The target was a signal transduction histidine kinase from Eubacteriales, possibly just one domain of it. Its site was a mostly helical surface that mixed acidic side chains with hydrophobic ones.

Target sequence: MTFTEKIEDILPEIDIDTGLMYCGDDEELFEEVVGEFIDGEMTASIEENYENENWKNYQIQVHAVKGTSLTIGAKKLHEEAMEIEQSVKKGDVDFAKEHHEAFMSHYKNVLEGLKRCIE

Starting minibinder, 84 residues: MSEEEVLEEAAEKLKRIATKILRRRLEKEGLKYEDVPEEKQEEYLVEIYRDVLKDFDALLIALAKRYLGSREEAKKFVAKVRSQ

Folding the sequences together gives this model.
Amino acid sequence: MTFTEKIEDILPEIDIDTGLMYCGDDEELFEEVVGEFIDGEMTASIEENYENENWKNYQIQVHAVKGTSLTIGAKKLHEEAMEIEQSVKKGDVDFAKEHHEAFMSHYKNVLEGLKRCIE
Amino acid sequence: MSEEEVLEEAAEKLKRIATKILRRRLEKEGLKYEDVPEEKQEEYLVEIYRDVLKDFDALLIALAKRYLGSREEAKKFVAKVRSQ
């Protein structure tokens, strides 16, 4: 199976057309970008900043997930990150607290699925 | 490959990516890229880089890594370019 065929099978929520567009329709680059999405993941540090109520650093990291998620076509994860980032910018930490667990669970699920596609 | 050559190659690839993004945006409005004056094409491409691509760390690092061969060197290069 090709890399993109594995994504369609394992993690169909990924909008492959969008991810390829941001990679210039270069499938090899797309696979490399997904590899960097995995290698640069921030789940432990995001959780640490959340637990310490360090909202400035939390916002910075969620912003990074927002950007990298869109690059690979993870549109739902991108939207979740965007909503949390926007709420924290406005000082609405209650929204972030309400959505953090689901966001992190989804982020980890995407990472796990993509790791299976690269093997 | 020198840093100047890496910058040139990465910039060329990013321009091609930005052009594809612009084509998709124009198509959604019923417009063709070729019907946009060249000066406006350049303006829109700069806007797409500034507003969309500049913050795509995974993409920027992956591009730099192609030429530098090392993830750590690619991260340093991207950070250096962003600080300028």

At the outset, binder helix 1 lay against target M21 through D26, helix 2 and the following loop met target Y22, helix 3 covered target L29 through E36, and helix 4 reached target E36 and D39. Every structure and binding effect described here was computed, not measured. Each candidate was made from the best design so far, called the working design, and compared with it.

Under A58L, the predicted affinity hardly moved. In binder helix 3, alanine had rested against target E36 and T68, and leucine also reached V33 and F37. Meanwhile, binder F56 lost target G67 and L70, and binder L59 lost target V33. The gains and losses may have cancelled, and alanine stayed.

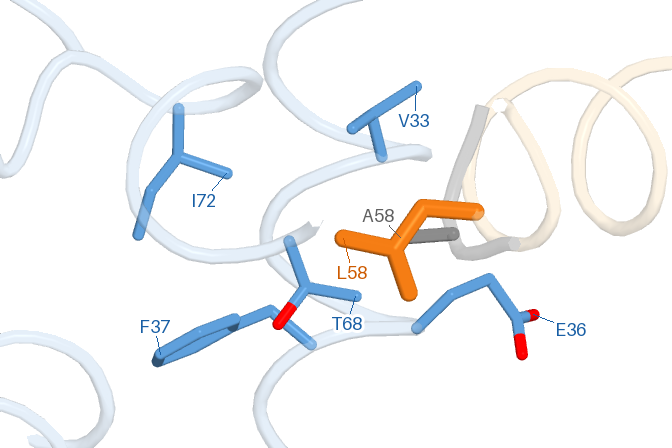
A58L is shown with the old side chain in gray, the new one in orange, and target V33, E36, F37 and T68 in blue. The close-ups each come from a single predicted structure, whose polar contacts are dashed; the text counts only contacts that most of the models share.

With R71K in place, the binder was predicted to underperform the working design. The arginine, in helix 4, had formed a salt bridge with target E36 and a hydrogen bond to the backbone of target D39. The lysine candidate could not be placed reliably and was dropped. Since both residues are positive, arginine's broad guanidinium group, with its extra hydrogen-bond donors, probably offered something beyond charge.

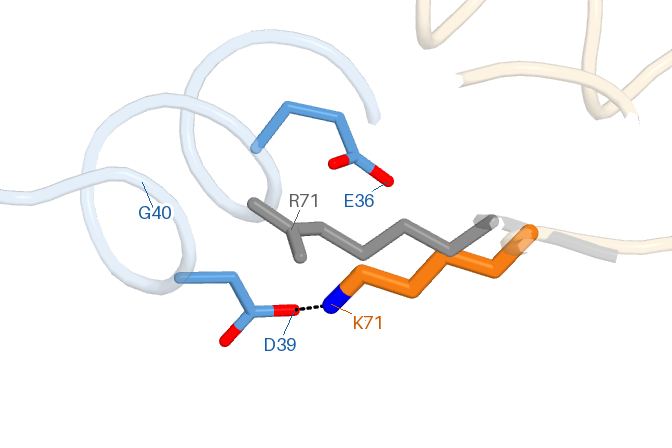
R71K is shown beside target E36, D39 and G40.

The E9K candidate was a predicted improvement on the working design and was carried forward. Neither residue at this helix 1 position made steady contact with the target, and binder F56 and L59 lost some packing, so the contacts did not explain the gain. Exchanging a negative charge for a positive one may have suited the acidic site at a distance.

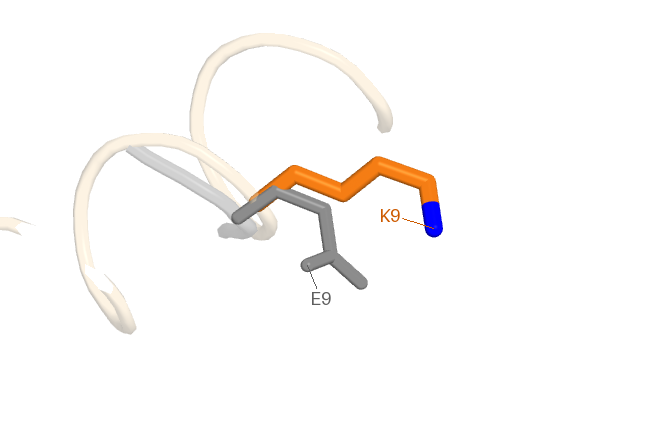
E9K is shown with no target residue close enough to draw.

Under A62V, the computed affinity stayed about level. The helix 3 alanine had touched target E32 and V33, and the bulkier valine added L29 and E36. Elsewhere, binder I21 and F56 gained packing while K13 and A58 lost some. The exchange brought no clear benefit and was not kept.

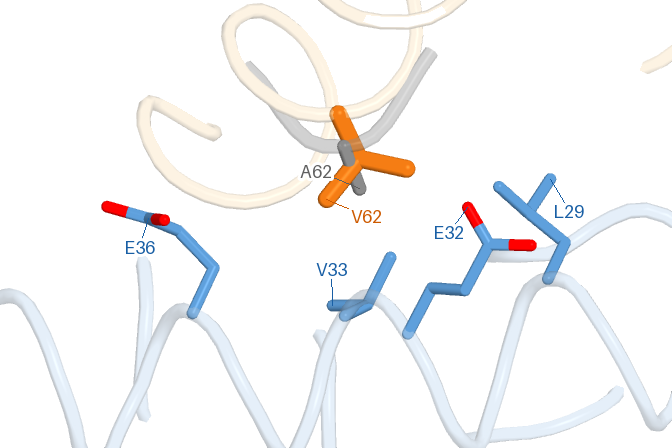
A62V is shown among target L29, E32, V33 and E36.

With R71E in place, the modelled binder fell far behind the working design. Where arginine had engaged target E36 and D39, glutamate would have set a negative charge against acidic side chains. Repulsion was a likely cause, although this discarded candidate gave no dependable pose to inspect.

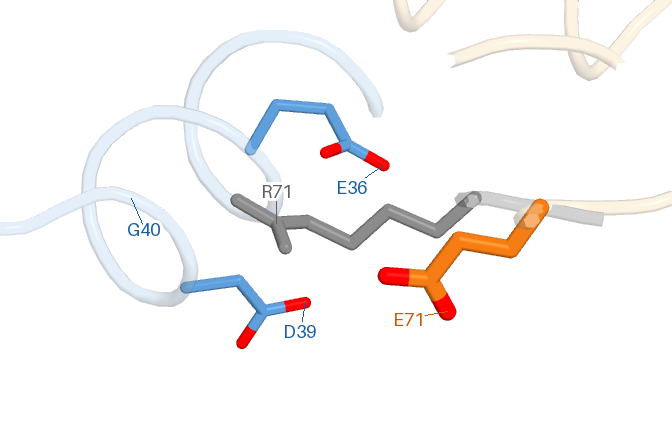
R71E is shown near target E36, D39 and G40.

The combination K20Y + A62M + R71N was a large predicted regression and was set aside. It removed the charges that had paired binder K20, in helix 1, with target D25 and binder R71 with target E36. It also put a long side chain where binder A62 had met target E32 and V33. The binder's placement became uncertain. Losing R71 fitted the earlier results, but no single replacement could be blamed.

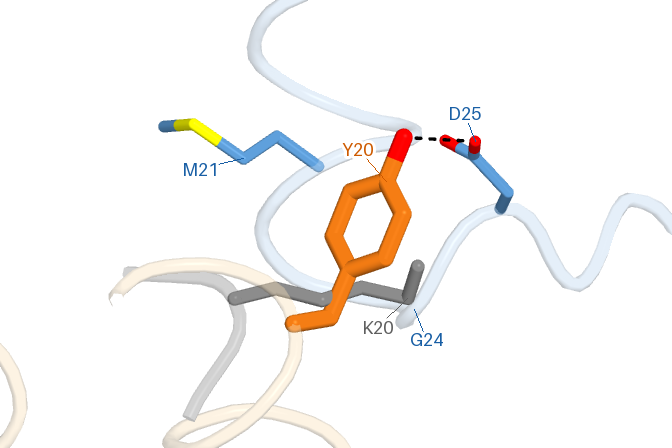
K20Y is shown with target M21, G24 and D25.

Under R66E, the predicted affinity dropped sharply. This helix 3 arginine had formed salt bridges with target D26 and E32 and leaned on L29, whereas glutamate only grazed L29 and E32. Binder D55 also lost its hydrogen bond to target H63. New packing by binder I21, V52 and F56 apparently could not make up for turning attraction into repulsion, and arginine stayed.

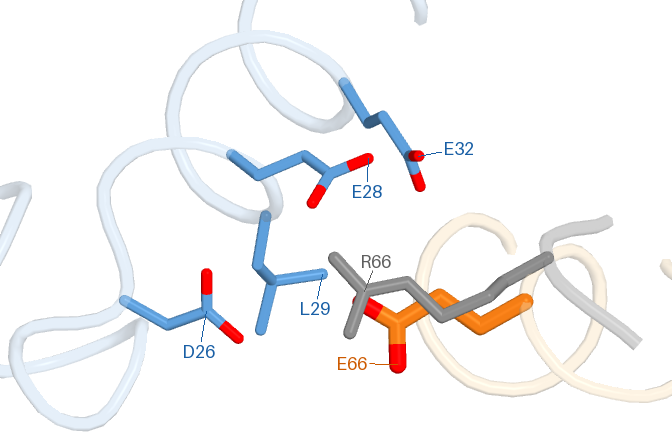
R66E is shown beside target D26, E28, L29 and E32.

With A58E + L59I + R71E in place, the binder was expected to bind far more weakly than the working design. Binder A58 had sat against target E36 and T68, and L59 had brushed target Y22, L29 and V33. No trustworthy pose emerged, and nothing was kept. A glutamate at position 58 might have added repulsion near target E36, but R71E alone had already caused a large loss, so little could be learned about its partners.

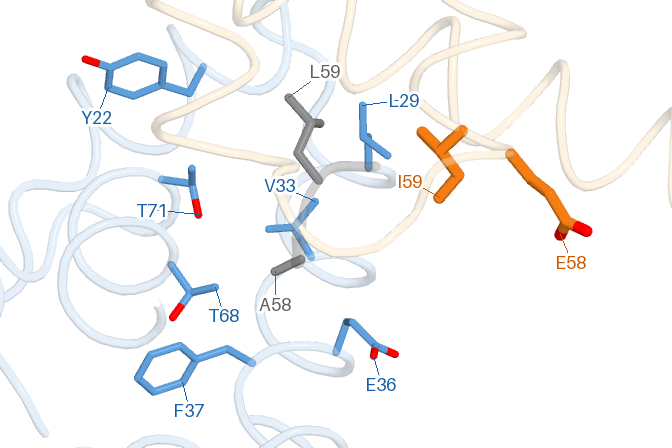
A58E and L59I are laid onto the earlier design's pose, near target Y22, L29, V33, E36 and T68.

The D51M candidate improved on the working design in the predictions and took its place. Aspartate, in helix 2, had made no lasting target contact, while methionine lightly touched target Y22. Binder F56 regained target L70, and binder L59 regained target L29. A flexible nonpolar side chain near the aromatic ring may have helped, as may the removal of a negative charge.

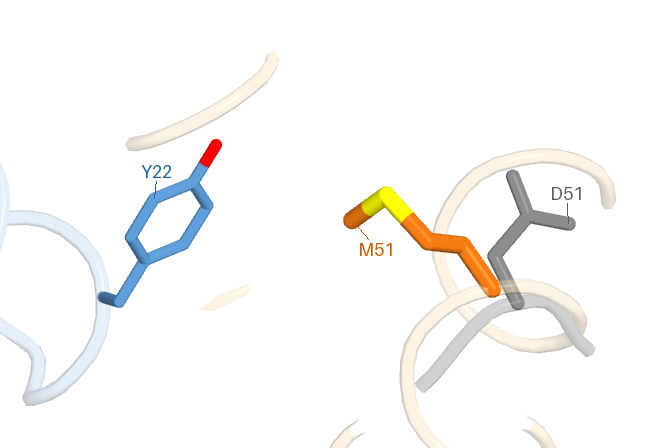
D51M is shown next to target Y22.

Under D57P, the modelled affinity was essentially unchanged. At the start of helix 3, aspartate had skimmed target A64 and T68, and proline skimmed only T68. Binder R71 gained a hydrogen bond to the backbone of target D39, while binder A58 lost target T68. Proline often fits the first turn of a helix, which may explain the tolerance, but it was not adopted.

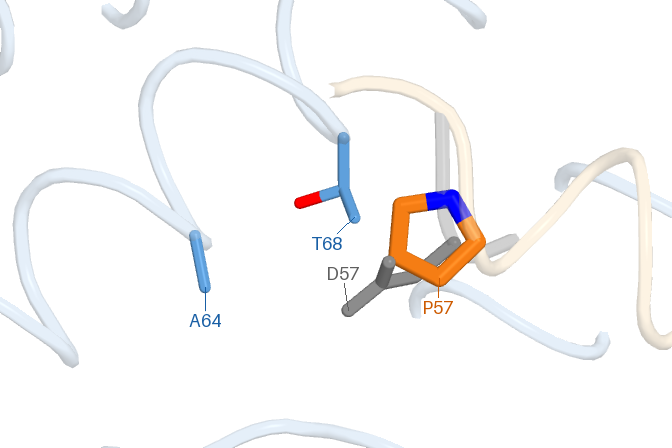
D57P is shown with target A64 and T68.

With K20V in place, the binder was predicted to outbind the working design, and the replacement was kept. Lysine had lain along target loop residues G24 and D25, forming a salt bridge with the latter. Valine held only G24, which binder I17 now touched as well. Glycine leaves its backbone accessible, so a close fit there may have been worth more than an exposed salt bridge.

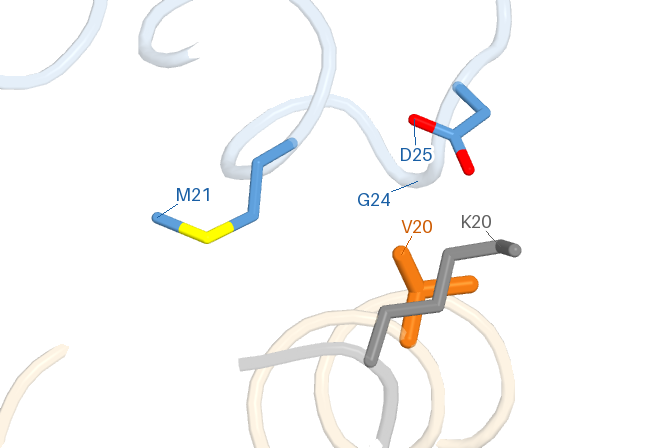
K20V is shown near target M21, G24 and D25.

The combination K15Q + L53F + A62V was a computed regression and went no further. Binder positions 15, in helix 1, and 53, in helix 2, had no steady target contact before or after. Valine again added target L29 and E36, while binder L59 lost target V33 and binder R66 lost its salt bridge to target D26. A62V alone had been neutral on an earlier design, which cast suspicion on its partners or the combination without isolating a cause.

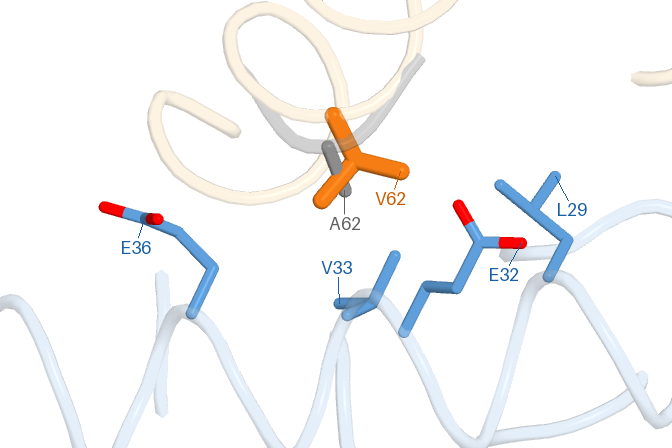
A62V is shown against target L29, E32, V33 and E36.

Under Q41R, the expected affinity held steady, and glutamine stayed. Neither side chain engaged the target from this helix 2 position, although binder V20 picked up target M21. Added positive charge was apparently not useful everywhere.

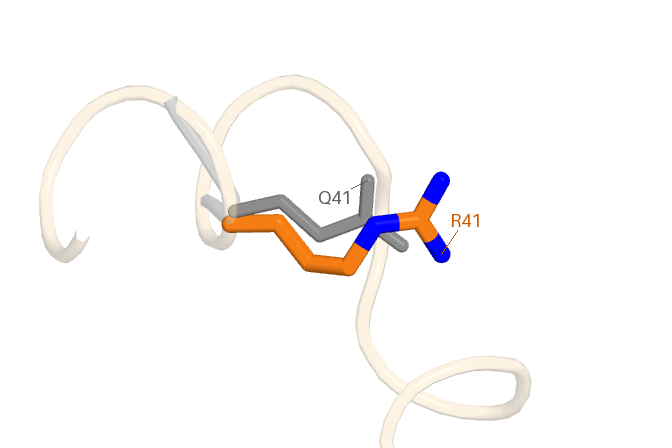
Q41R is shown with no target residue within drawing range.

With K28E in place, the binder roughly matched the working design in predicted binding. This helix 1 position had no stable target contact in either form. Binder V20 gained target M21, and binder R24 lost a hydrogen bond to the backbone of target D17. The replacement was not kept, but it suggested that charge reversal cost little at this spot outside the interface.

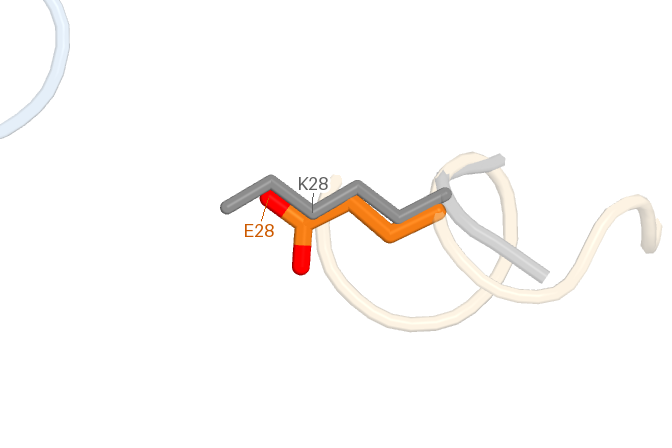
K28E is shown without any target residue near enough to include.

The L7K candidate brought no appreciable predicted change from the working design. Neither leucine nor lysine held a target contact from this early part of helix 1, and the other contacts were unaltered. Leucine was retained.

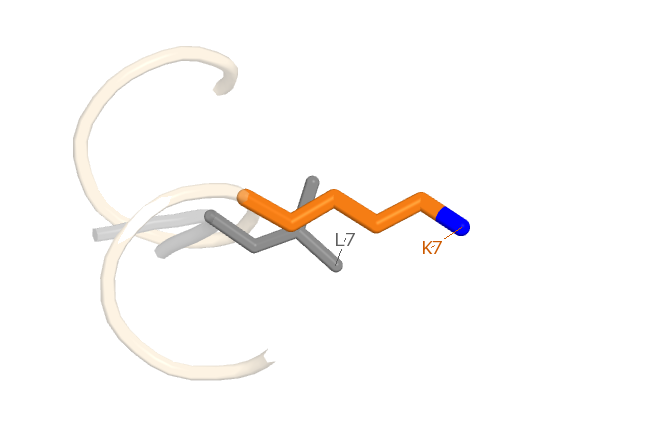
L7K is shown with the target too distant to draw.

Under A10V + R16I + A62V, the predicted affinity moved upward, and all three replacements were kept. Binder positions 10 and 16, in helix 1, made no steady target contact before or after, while V62 added target L29 and E36 to E32 and V33. Binder R24 traded its hydrogen bond to the backbone of target D17 for a salt bridge with that residue. Binder L59 lost target V33 and binder R66 lost its bridge to target D26, just as in K15Q + L53F + A62V, so those losses alone did not decide either outcome. The credit belonged to the set as a whole.

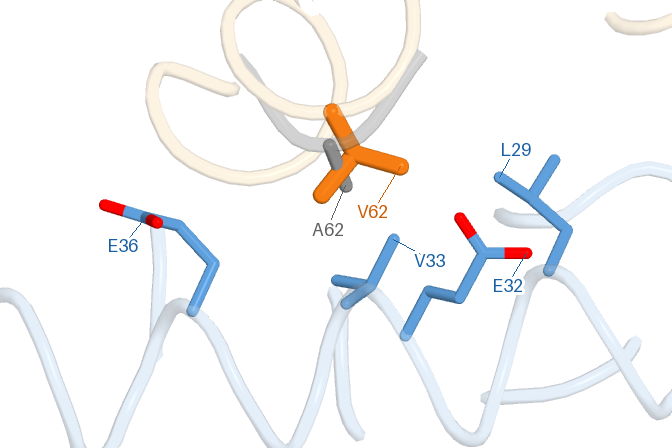
A62V is shown surrounded by target L29, E32, V33 and E36.

The best design overall carried E9K + A10V + R16I + K20V + D51M + A62V. It was predicted to bind far better than the starting design, and its interface was modelled with confidence.

Final sequence: MSEEEVLEKVAEKLKIIATVILRRRLEKEGLKYEDVPEEKQEEYLVEIYRMVLKDFDALLIVLAKRYLGSREEAKKFVAKVRSQ

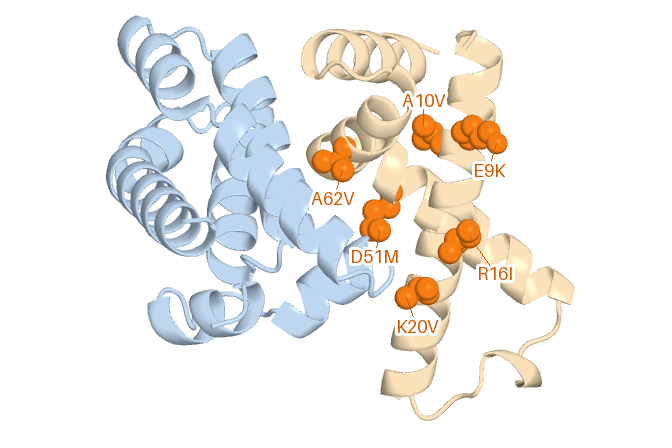
The whole final complex is shown with the target in pale blue, the binder in pale orange, and side chains that differ from the start as orange spheres.

Taken together, the predictions favored a binder that covered the target's nonpolar groups and met its acids with arginine. The clearest preferences were for binder R71, facing target E36 and D39, and binder R66, facing target E32. Binder R24 paired with target D17 and D25, and binder D55 hydrogen-bonded to target H63, though neither was varied. Hydrophobic packing came from binder I17 and I21 on target M21 through G24, binder F56 on target Y22, L70 and T71, and binder A58, L59, I61, V62 and L63 along target L29 through E36. Most of these were never tested singly.

The predictions also favored a compact nonpolar valine at binder position 20, methionine at 51 near target Y22, and lysine over glutamate at 9. Positions 58 and 62 tolerated somewhat larger hydrophobic side chains, but the extra contacts alone brought no predicted gain. The replacements to avoid were acidic residues at 66 or 71 and the loss of arginine at 71, even to lysine.